A histidine stands out on the surface to be bound, a polar ring among the leucines and tyrosines of a helical face. It belongs to our target, a hemerythrin domain-containing protein from Actinomycetes, shown here as what may be a single domain. The binder is a 78-residue minibinder. All the structures and effects on binding that follow come from computer prediction, not from experiments at the bench.

Target sequence: NWTMGAYCESYCRLVTIHHTLEDTSMYPQLRRGDARLGPVLDRLTEEHHVIHDVLERVDAALVATVAEPTLVGDLQAAVDLLTDTLLSHLSYEERELVEPLARMSARF

Starting binder: SIKDIDVKTLTLEELDELVDNVNPDDPEEMDDLIDLIEAFVIKNPGNIFVSIPIAKLDLKILEKIKEVIKKEKEEKKQ

Structure prediction before any mutation:
């Protein structure tokens, strides 16, 4: 469980860096370049809050499983929810932002 | 070693390659890579394309978490 705790902590740290970069730098730059992206970017930012809520659920399930190993099924369920949530988020982000990002890259 | 890499000269392409090659079974190496990513973001505040290697690492860590849980469930059945 030390190993699982280390990976969960690393993941939470990385996701925080990732979403902060997007919310404070990438999304504002995209919005300035094309105001029509506003609703897409608003949804993506809202999804960041949902992902952080699910991460809190994973953390709680991890703590509970350390104290009571028979609860690993609940940890599995929380991680499955995180997986589904993250993959849906990344799929939507890629679908909507790949072309705008390519246009920004060409300018730089 | 990732700890020896100088962020001042690190390119995005090099960072992307480090993410591709990280050992998923080594949580300390994962943490070192995350430290490097954080330093890269601070040193390169306008480079939004760092989100690409970050997204790849997100998925690698998540897959490792799922593997560890699966292994613990199998050990309990035995």
């Amino acid at each position: 469980n030390w190993t699982m705790g280390a990976y969960c902590e690393s993941y939470c740290r990385l996701v925080t860096i990732h979403h902060t970069l997007e919310d404070t730098s990438m999304y504002p730059q995209l919005r300035r370049g094309d105001a029509r992206l506003g609703p897409v970017l608003d949804r993506l930012t809202e999804e960041h809050h949902v992902i952080h809520d699910v991460l809190e659920r994973v953390d709680a399930a991890l703590v509970a499983t350390v104290a009571e190993p028979t609860l690993v099924g609940d940890l599995q369920a929380a991680v499955d929810l995180l997986t589904d949530t993250l993959l849906s988020h990344l799929s939507y982000e890629e679908r909507e932002l790949v072309e705008p990002l390519a246009r920004m890259s060409a300018r730089f | 070693s990732i700890k020896d890499i100088d962020v001042k000269t690190l390119t995005l392409e090099e960072l992307d390659e480090l993410v591709d090659n990280v050992n998923p079974d080594d949580p300390e190496e994962m943490d070192d890579l995350i430290d490097l990513i954080e330093a890269f973001v601070i040193k390169n505040p306008g480079n939004i394309f760092v989100s690409i290697p970050i997204a790849k690492l997100d998925l690698k860590i998540l897959e490792k978490i799922k593997e560890v849980i699966k292994k613990e469930k199998e050990e309990k059945k035995q």

The histidine is the target's H18. In the starting model, binder helix 3 runs along the site, with D58 hydrogen bonding to H18 and nonpolar side chains resting on the target's Y7, Y11 and L14. Binder helix 2 lies alongside, where D35 and E38 form salt bridges with the target's R13. Each step makes one or more mutations, always in the binder, and is compared with the best design so far.

We begin with D31→I, S51→F and I54→M, which give a binder predicted to be much looser than the starting design. On helix 3, F51 reaches the target's M26 and L101, and M54 adds the target's I17 and L21 to the old contacts with L14 and H18. On helix 2, I31 cannot make the aspartate's hydrogen bond to the target's S10. More nonpolar contact does not guarantee a better design, though we cannot tell which mutation does the harm.

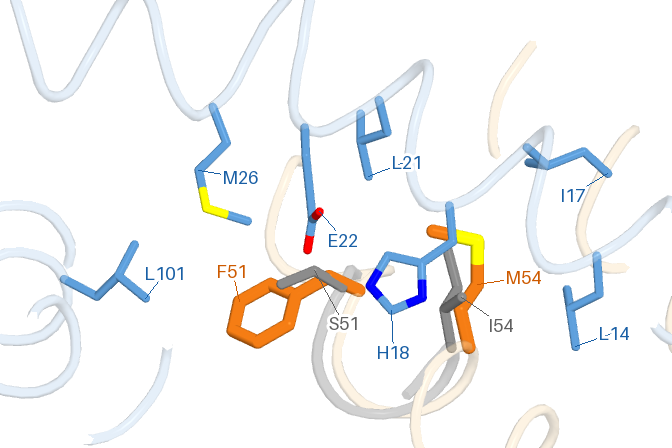
I54→M and S51→F beside the target's L14, H18, M26 and L101, with old side chains in gray, new ones in orange and target residues in blue. Each close-up shows one of several predicted models, with close polar atoms joined by dashes; some don't hold up in repeat predictions, and the text doesn't count them.

Given D58→Y and K66→Q, both on helix 3, the variant is expected to fall far short of the best design so far. Y58 keeps a hydrogen bond to the target's H18 and spreads onto Y11, V15, L86 and L90. Q66 gains hydrogen bonds to the target's Q76, D80 and T83, while binder P27 leaves the target's Y7. These gains do not explain the result; perhaps the ring is too bulky, or a lost charge matters.

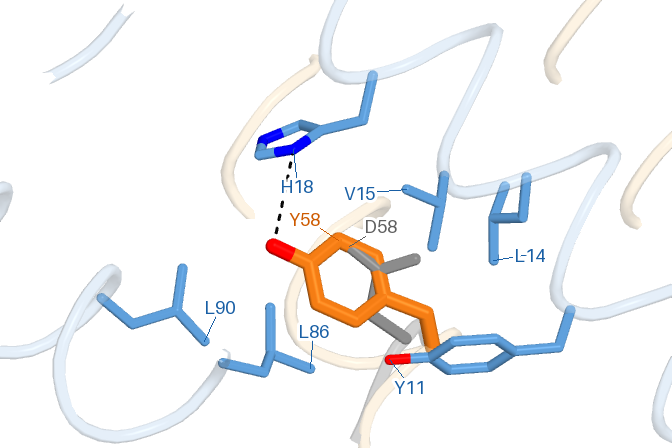
D58→Y with the target's Y11, L14, V15, H18, L86 and L90.

Looking at D25→V, D35→W and D58→F, the predicted verdict on binding is strongly unfavorable. W35 gives up the salt bridge to the target's R13 and finds no steady partner, nor does V25 in the loop. F58 cannot hydrogen bond to the target's H18 and lies instead against its Y11, L55 and L82. The whole binder shifts, losing its hydrogen bonds to the target's Y7 and S10. Removing two polar anchors together plausibly lets it slide.

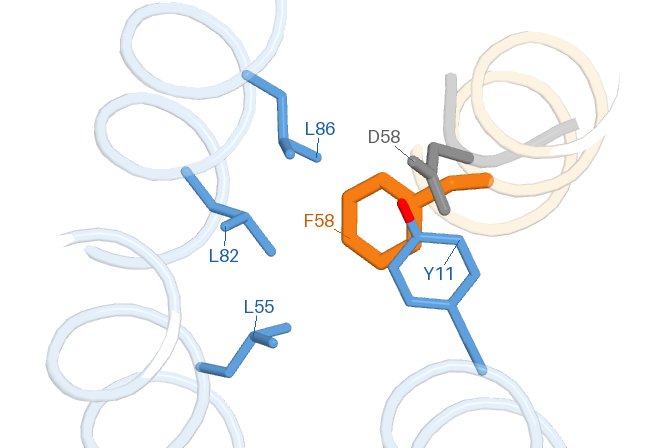
D58→F near the target's Y11, L55 and L82, with the old binder laid onto the new pose.

The next step, D58→E with I69→V, yields a binder predicted to be tighter than the best design so far. Glutamate retains the charge and the hydrogen bond to the target's H18, and its extra methylene brings contact with Y11 and V15 as well as L14. The smaller V69, farther along helix 3, still touches the target's M4, L75 and Q76 but releases V79. The longer acid is an attractive explanation, although neither mutation is tested alone. Both are carried forward.

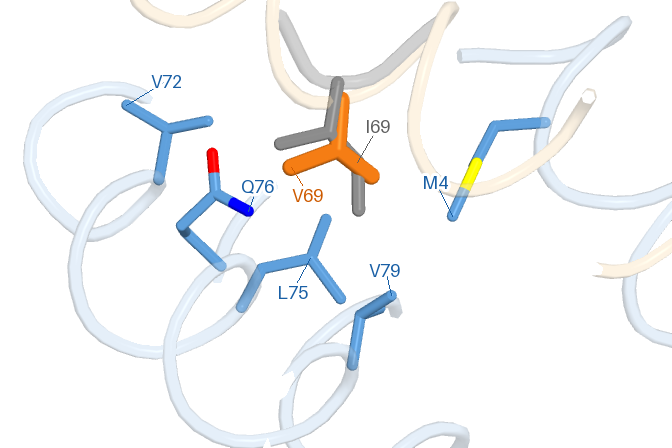
I69→V with the target's M4, V72, L75, Q76 and V79.

With D35→S, V41→F and E58→K, we expect binding to fall below that of the new best design. S35 reduces the salt bridge with the target's R13 to a hydrogen bond, and F41 on helix 2 picks up the target's L21. K58 still hydrogen bonds to the target's H18, but reverses the charge and loses V15. Either missing acid could be responsible.

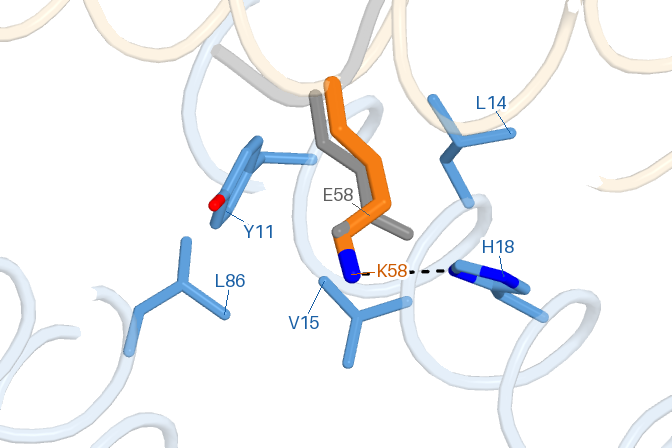
E58→K with the target's Y11, L14, V15 and H18.

For D25→S, the computed verdict is neutral. Aspartate and serine alike only graze the target's Y7 from this loop, so the charge seems to contribute little. D25 stays.

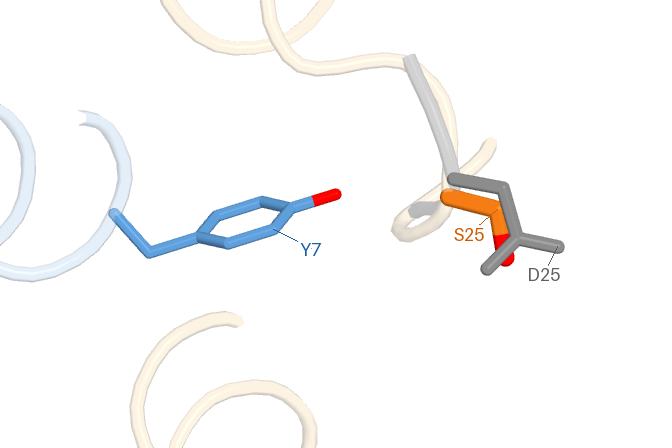
D25→S beside the target's Y7.

E58→I, on its own, is predicted to make the binder looser than the best design so far. Isoleucine touches the same target residues as glutamate, Y11, L14, V15 and H18, but cannot hydrogen bond to the histidine. Binder S51 gains a hydrogen bond to that ring, apparently without making up the loss. This clean comparison suggests that position 58 benefits from its carboxylate as well as from filling space.

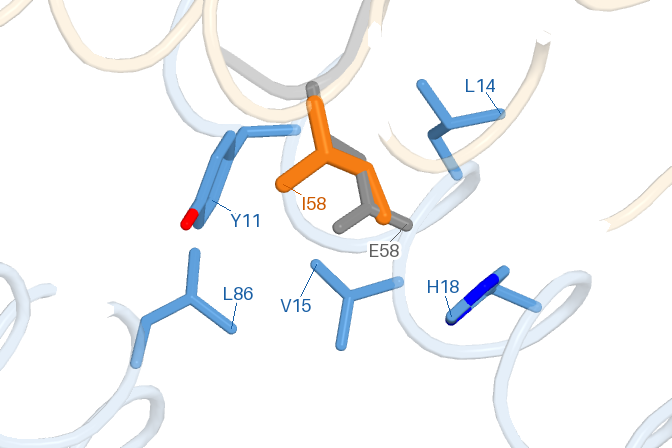
E58→I with the target's Y11, L14, V15 and H18.

Given D25→T and D31→E, the variant is expected to roughly equal the best design so far. T25 remains at the fringe of the target's Y7. In the current model D31 has a hydrogen bond to the target's S10 and a salt bridge to R13, and the longer E31 keeps neither. We infer that these links are dispensable. Neither mutation is kept.

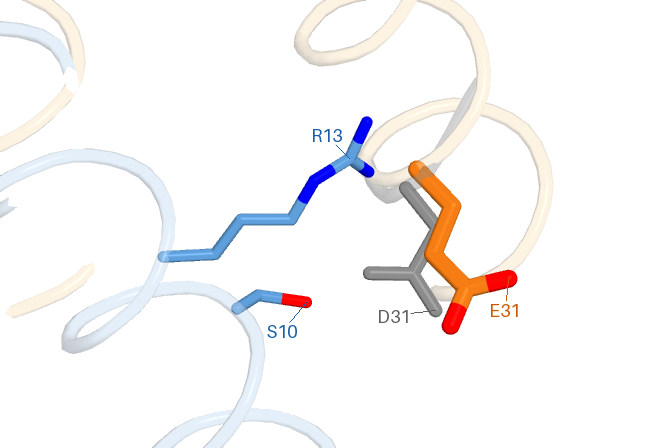
D31→E with the target's S10 and R13.

Looking at E38→I and I54→Y, the predicted verdict is heavily against the variant. I38 still lies on the target's R13 and I17, but the salt bridge is gone. Y54 keeps contact with the target's L14 and H18, adds I17, and hydrogen bonds to the backbone of L14. The cost may come from the missing charge pair, from a large ring in a space that suits isoleucine, or from both.

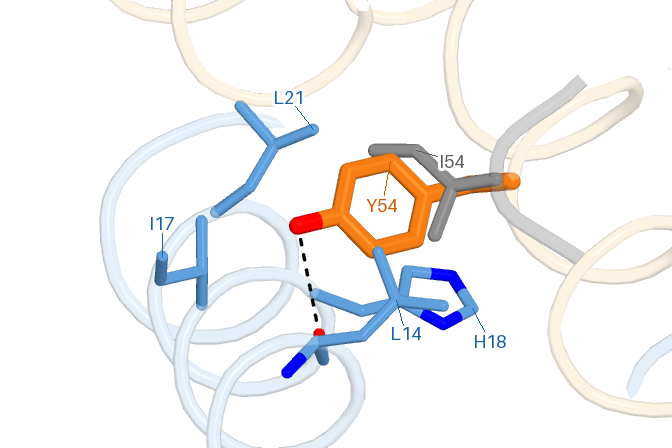
I54→Y with the target's L14, I17, H18 and L21.

M30→Q, on helix 2, leaves predicted binding on par with the best design so far. Glutamine settles against the target's Y7, which methionine only brushes, and binder P27 gains the target's A6. The added contact brings no clear benefit, so M30 remains.

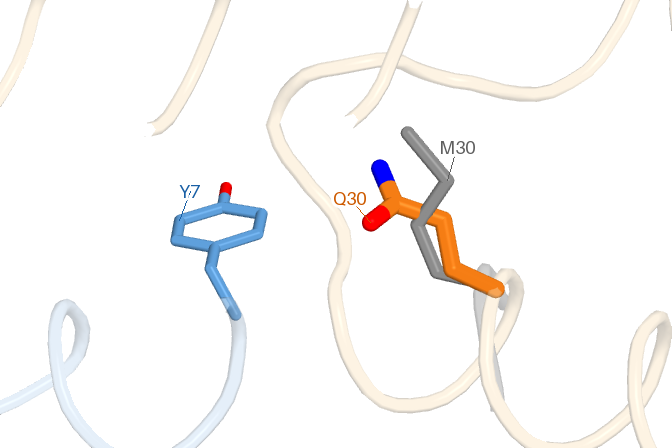
M30→Q beside the target's Y7.

Given A55→Q, the variant is expected to surpass the best design so far. Alanine, on helix 3, scarcely reaches the target's H18, whereas glutamine extends to lie against the target's L90. Binder K73 also gains contact with the target's Q76. Glutamine probably fills unused space, and its amide suits a patch where leucine borders polar residues. This mutation acts alone, so it earns the credit and is carried forward.

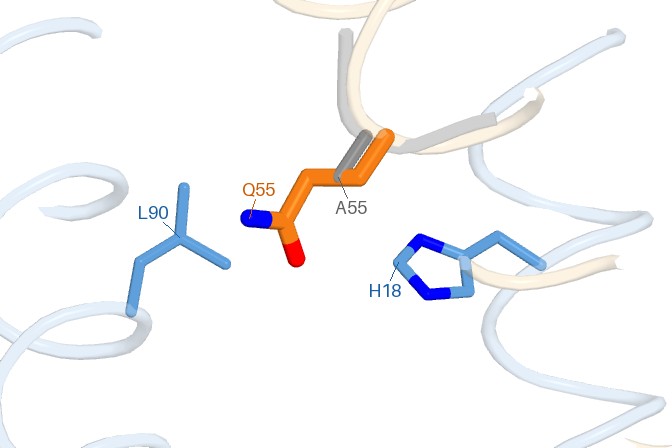
A55→Q with the target's H18 and L90.

For L57→I with E58→A, the computed verdict is strongly unfavorable. I57 rests on the target's L14 just as leucine does. A58 also retains L14, but loses the target's Y11, V15 and H18, hydrogen bond included. Removing both the reach and the polar tip of glutamate is the likelier cause, though the branched isoleucine may contribute.

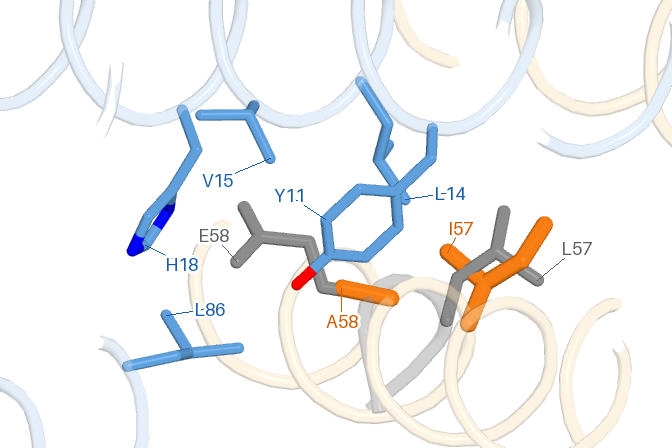
E58→A and L57→I with the target's Y11, L14, V15 and H18.

K76→E, near the end of helix 3, gives a binder predicted to be about as tight as the best design so far. Glutamate keeps contact with the target's P69 and V72 and adds T70. None of these is charged, which may be why reversing the charge matters so little. The mutation is not adopted at this step.

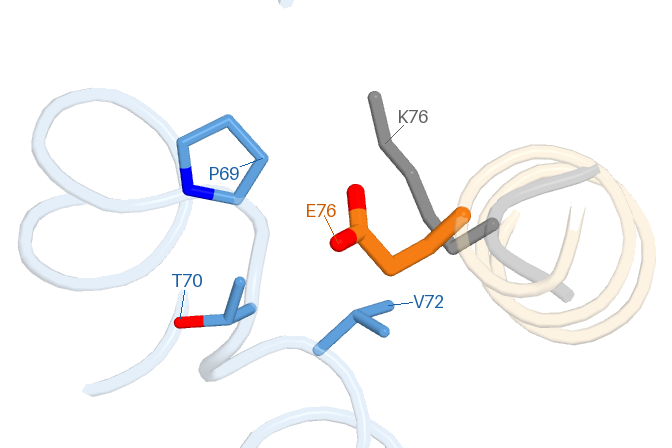
K76→E with the target's P69, T70 and V72.

With G46→D, we expect the variant to match the best design so far. This loop position skims the target's Q29, and aspartate comes only loosely near S25 as well. A new backbone hydrogen bond from binder P45 to the target's S25 brings no evident gain, and G46 stays.

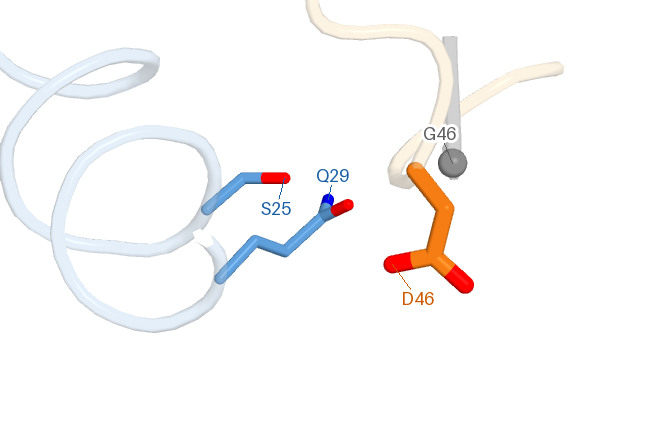
G46→D with the target's S25 and Q29.

Looking at K56→R, the predicted verdict is neutral. In these models neither side chain holds a steady contact with the target, and the positive charge on helix 3 is preserved. We keep the lysine.

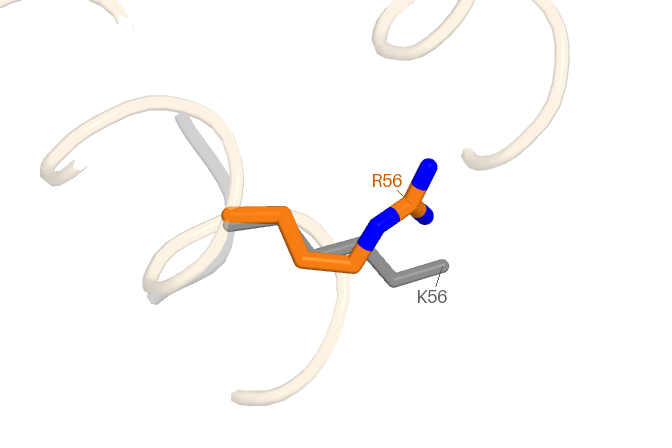
K56→R, with no target residue close enough to be drawn.

I54→V with K64→Y is predicted to loosen binding relative to the best design so far. V54 still meets the target's L14 and H18, with one carbon fewer to offer them. Y64 takes the lysine's place on the target's Y7, while binder I61 and V68 lose contact with that ring. Thinner packing at either place could account for the decline.

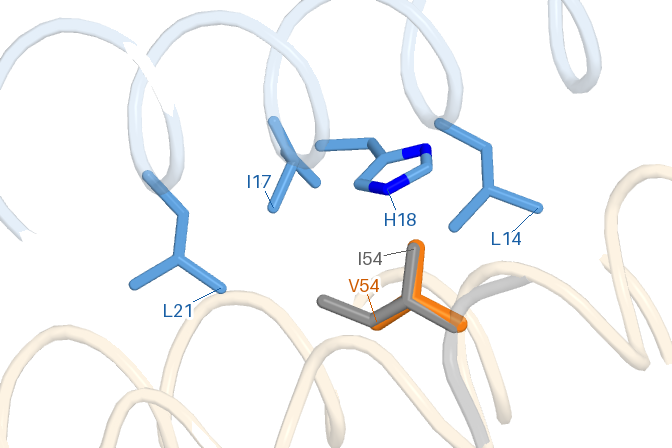
I54→V with the target's L14, I17, H18 and L21.

Given L59→F, the variant is expected to do about as well as the best design so far. Phenylalanine makes firm contact with the target's L90, which leucine only approaches, but one turn along the helix binder L62 loses the target's L82 and T83. Gain and loss appear to cancel, and L59 remains.

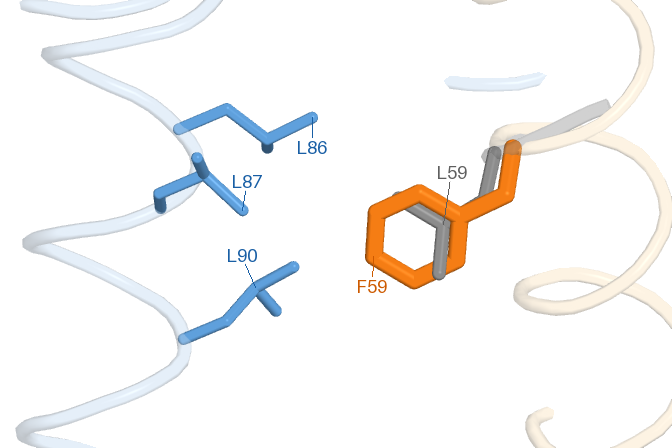
L59→F with the target's L86, L87 and L90.

For D31→L, I48→P and K76→E together, the computed verdict is favorable. L31 trades the hydrogen bond to the target's S10 for nonpolar contact with A6 and Y7. P48 sits at the start of helix 3, where proline is readily accommodated, and keeps the target's M26 while exchanging S25 and M104 for L101. E76 touches only the target's P69. Helix 2 also engages more, as binder I37, V41 and I42 meet the target's L14, H18 and I17, respectively. Since K76→E alone is neutral, the other two are the likelier contributors, but we cannot separate them. All three are carried forward.

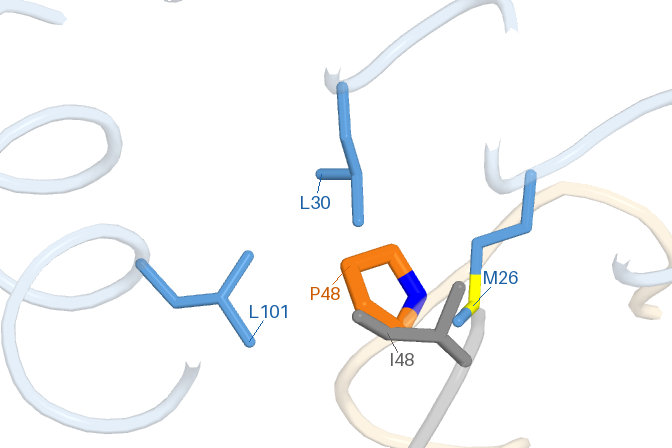
I48→P near the target's M26, L30 and L101, with the old binder laid onto the new pose.

E38→H with E76→M gives a binder predicted to be looser than the best design so far. H38 keeps contact with the target's I17 but loses the salt bridge to R13, and binder M30 and L31 come away from the target's Y7. M76 adds the target's T70 and V72. Both variants that replace E38 fare worse, which points to the salt bridge, although each includes another mutation.

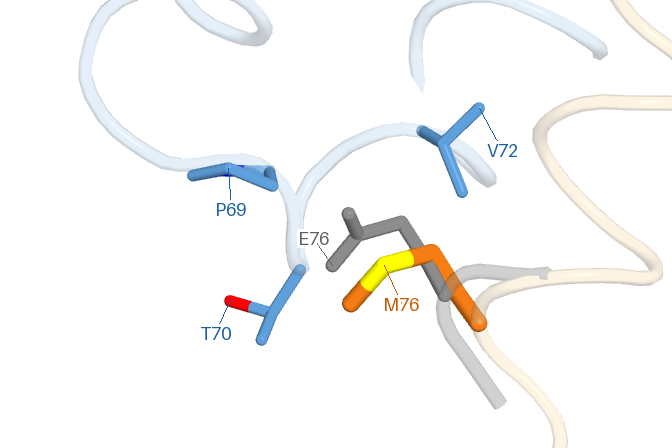
E76→M with the target's P69, T70 and V72.

The overall best design therefore carries D31→L, I48→P, A55→Q, D58→E, I69→V and K76→E. It is predicted to bind far better than the starting design, and its interface is modelled with confidence.

Final binder: SIKDIDVKTLTLEELDELVDNVNPDDPEEMLDLIDLIEAFVIKNPGNPFVSIPIQKLELKILEKIKEVVKKEKEEEKQ

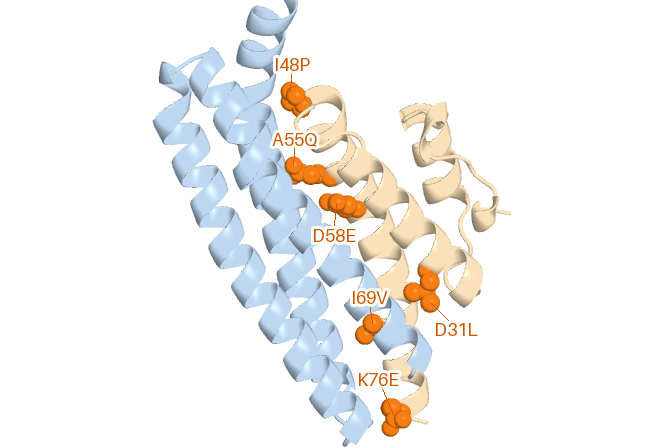
The final complex, with the target in pale blue, the binder in pale orange and the side chains that differ from the start as orange spheres.

What does this target want? The predictions favor, first, a glutamate at binder position 58, long enough to lie across the target's Y11 and L14 and able to hydrogen bond to H18. Every variant with an aromatic, basic or aliphatic residue there does worse, even when the hydrogen bond survives, though only isoleucine is tried alone. They also favor glutamine at binder position 55, which in the final model touches the target's H18 and L90 and hydrogen bonds to its E22 and E93. The binder's acids at 35 and 38 are best left paired with the target's R13.

Around these polar anchors, the predictions favor nonpolar side chains of moderate size. Binder L31 lies on the target's A6 and Y7, P48 on M26 and L101, and V69 on M4 and L75, although each arrives with other mutations. Binder I61, L62 and I65 cover the target's Y11 and are never varied. Isoleucine remains the choice at binder position 54, where methionine, tyrosine and valine all appear only in variants predicted to bind more weakly. Binder positions 25, 30, 46, 56 and 59 tolerate the single mutations tried, as 76 tolerates charge reversal. What the predictions discourage is giving up the acids that face the target's H18 and R13, or adding bulk near the histidine merely to touch more of the surface.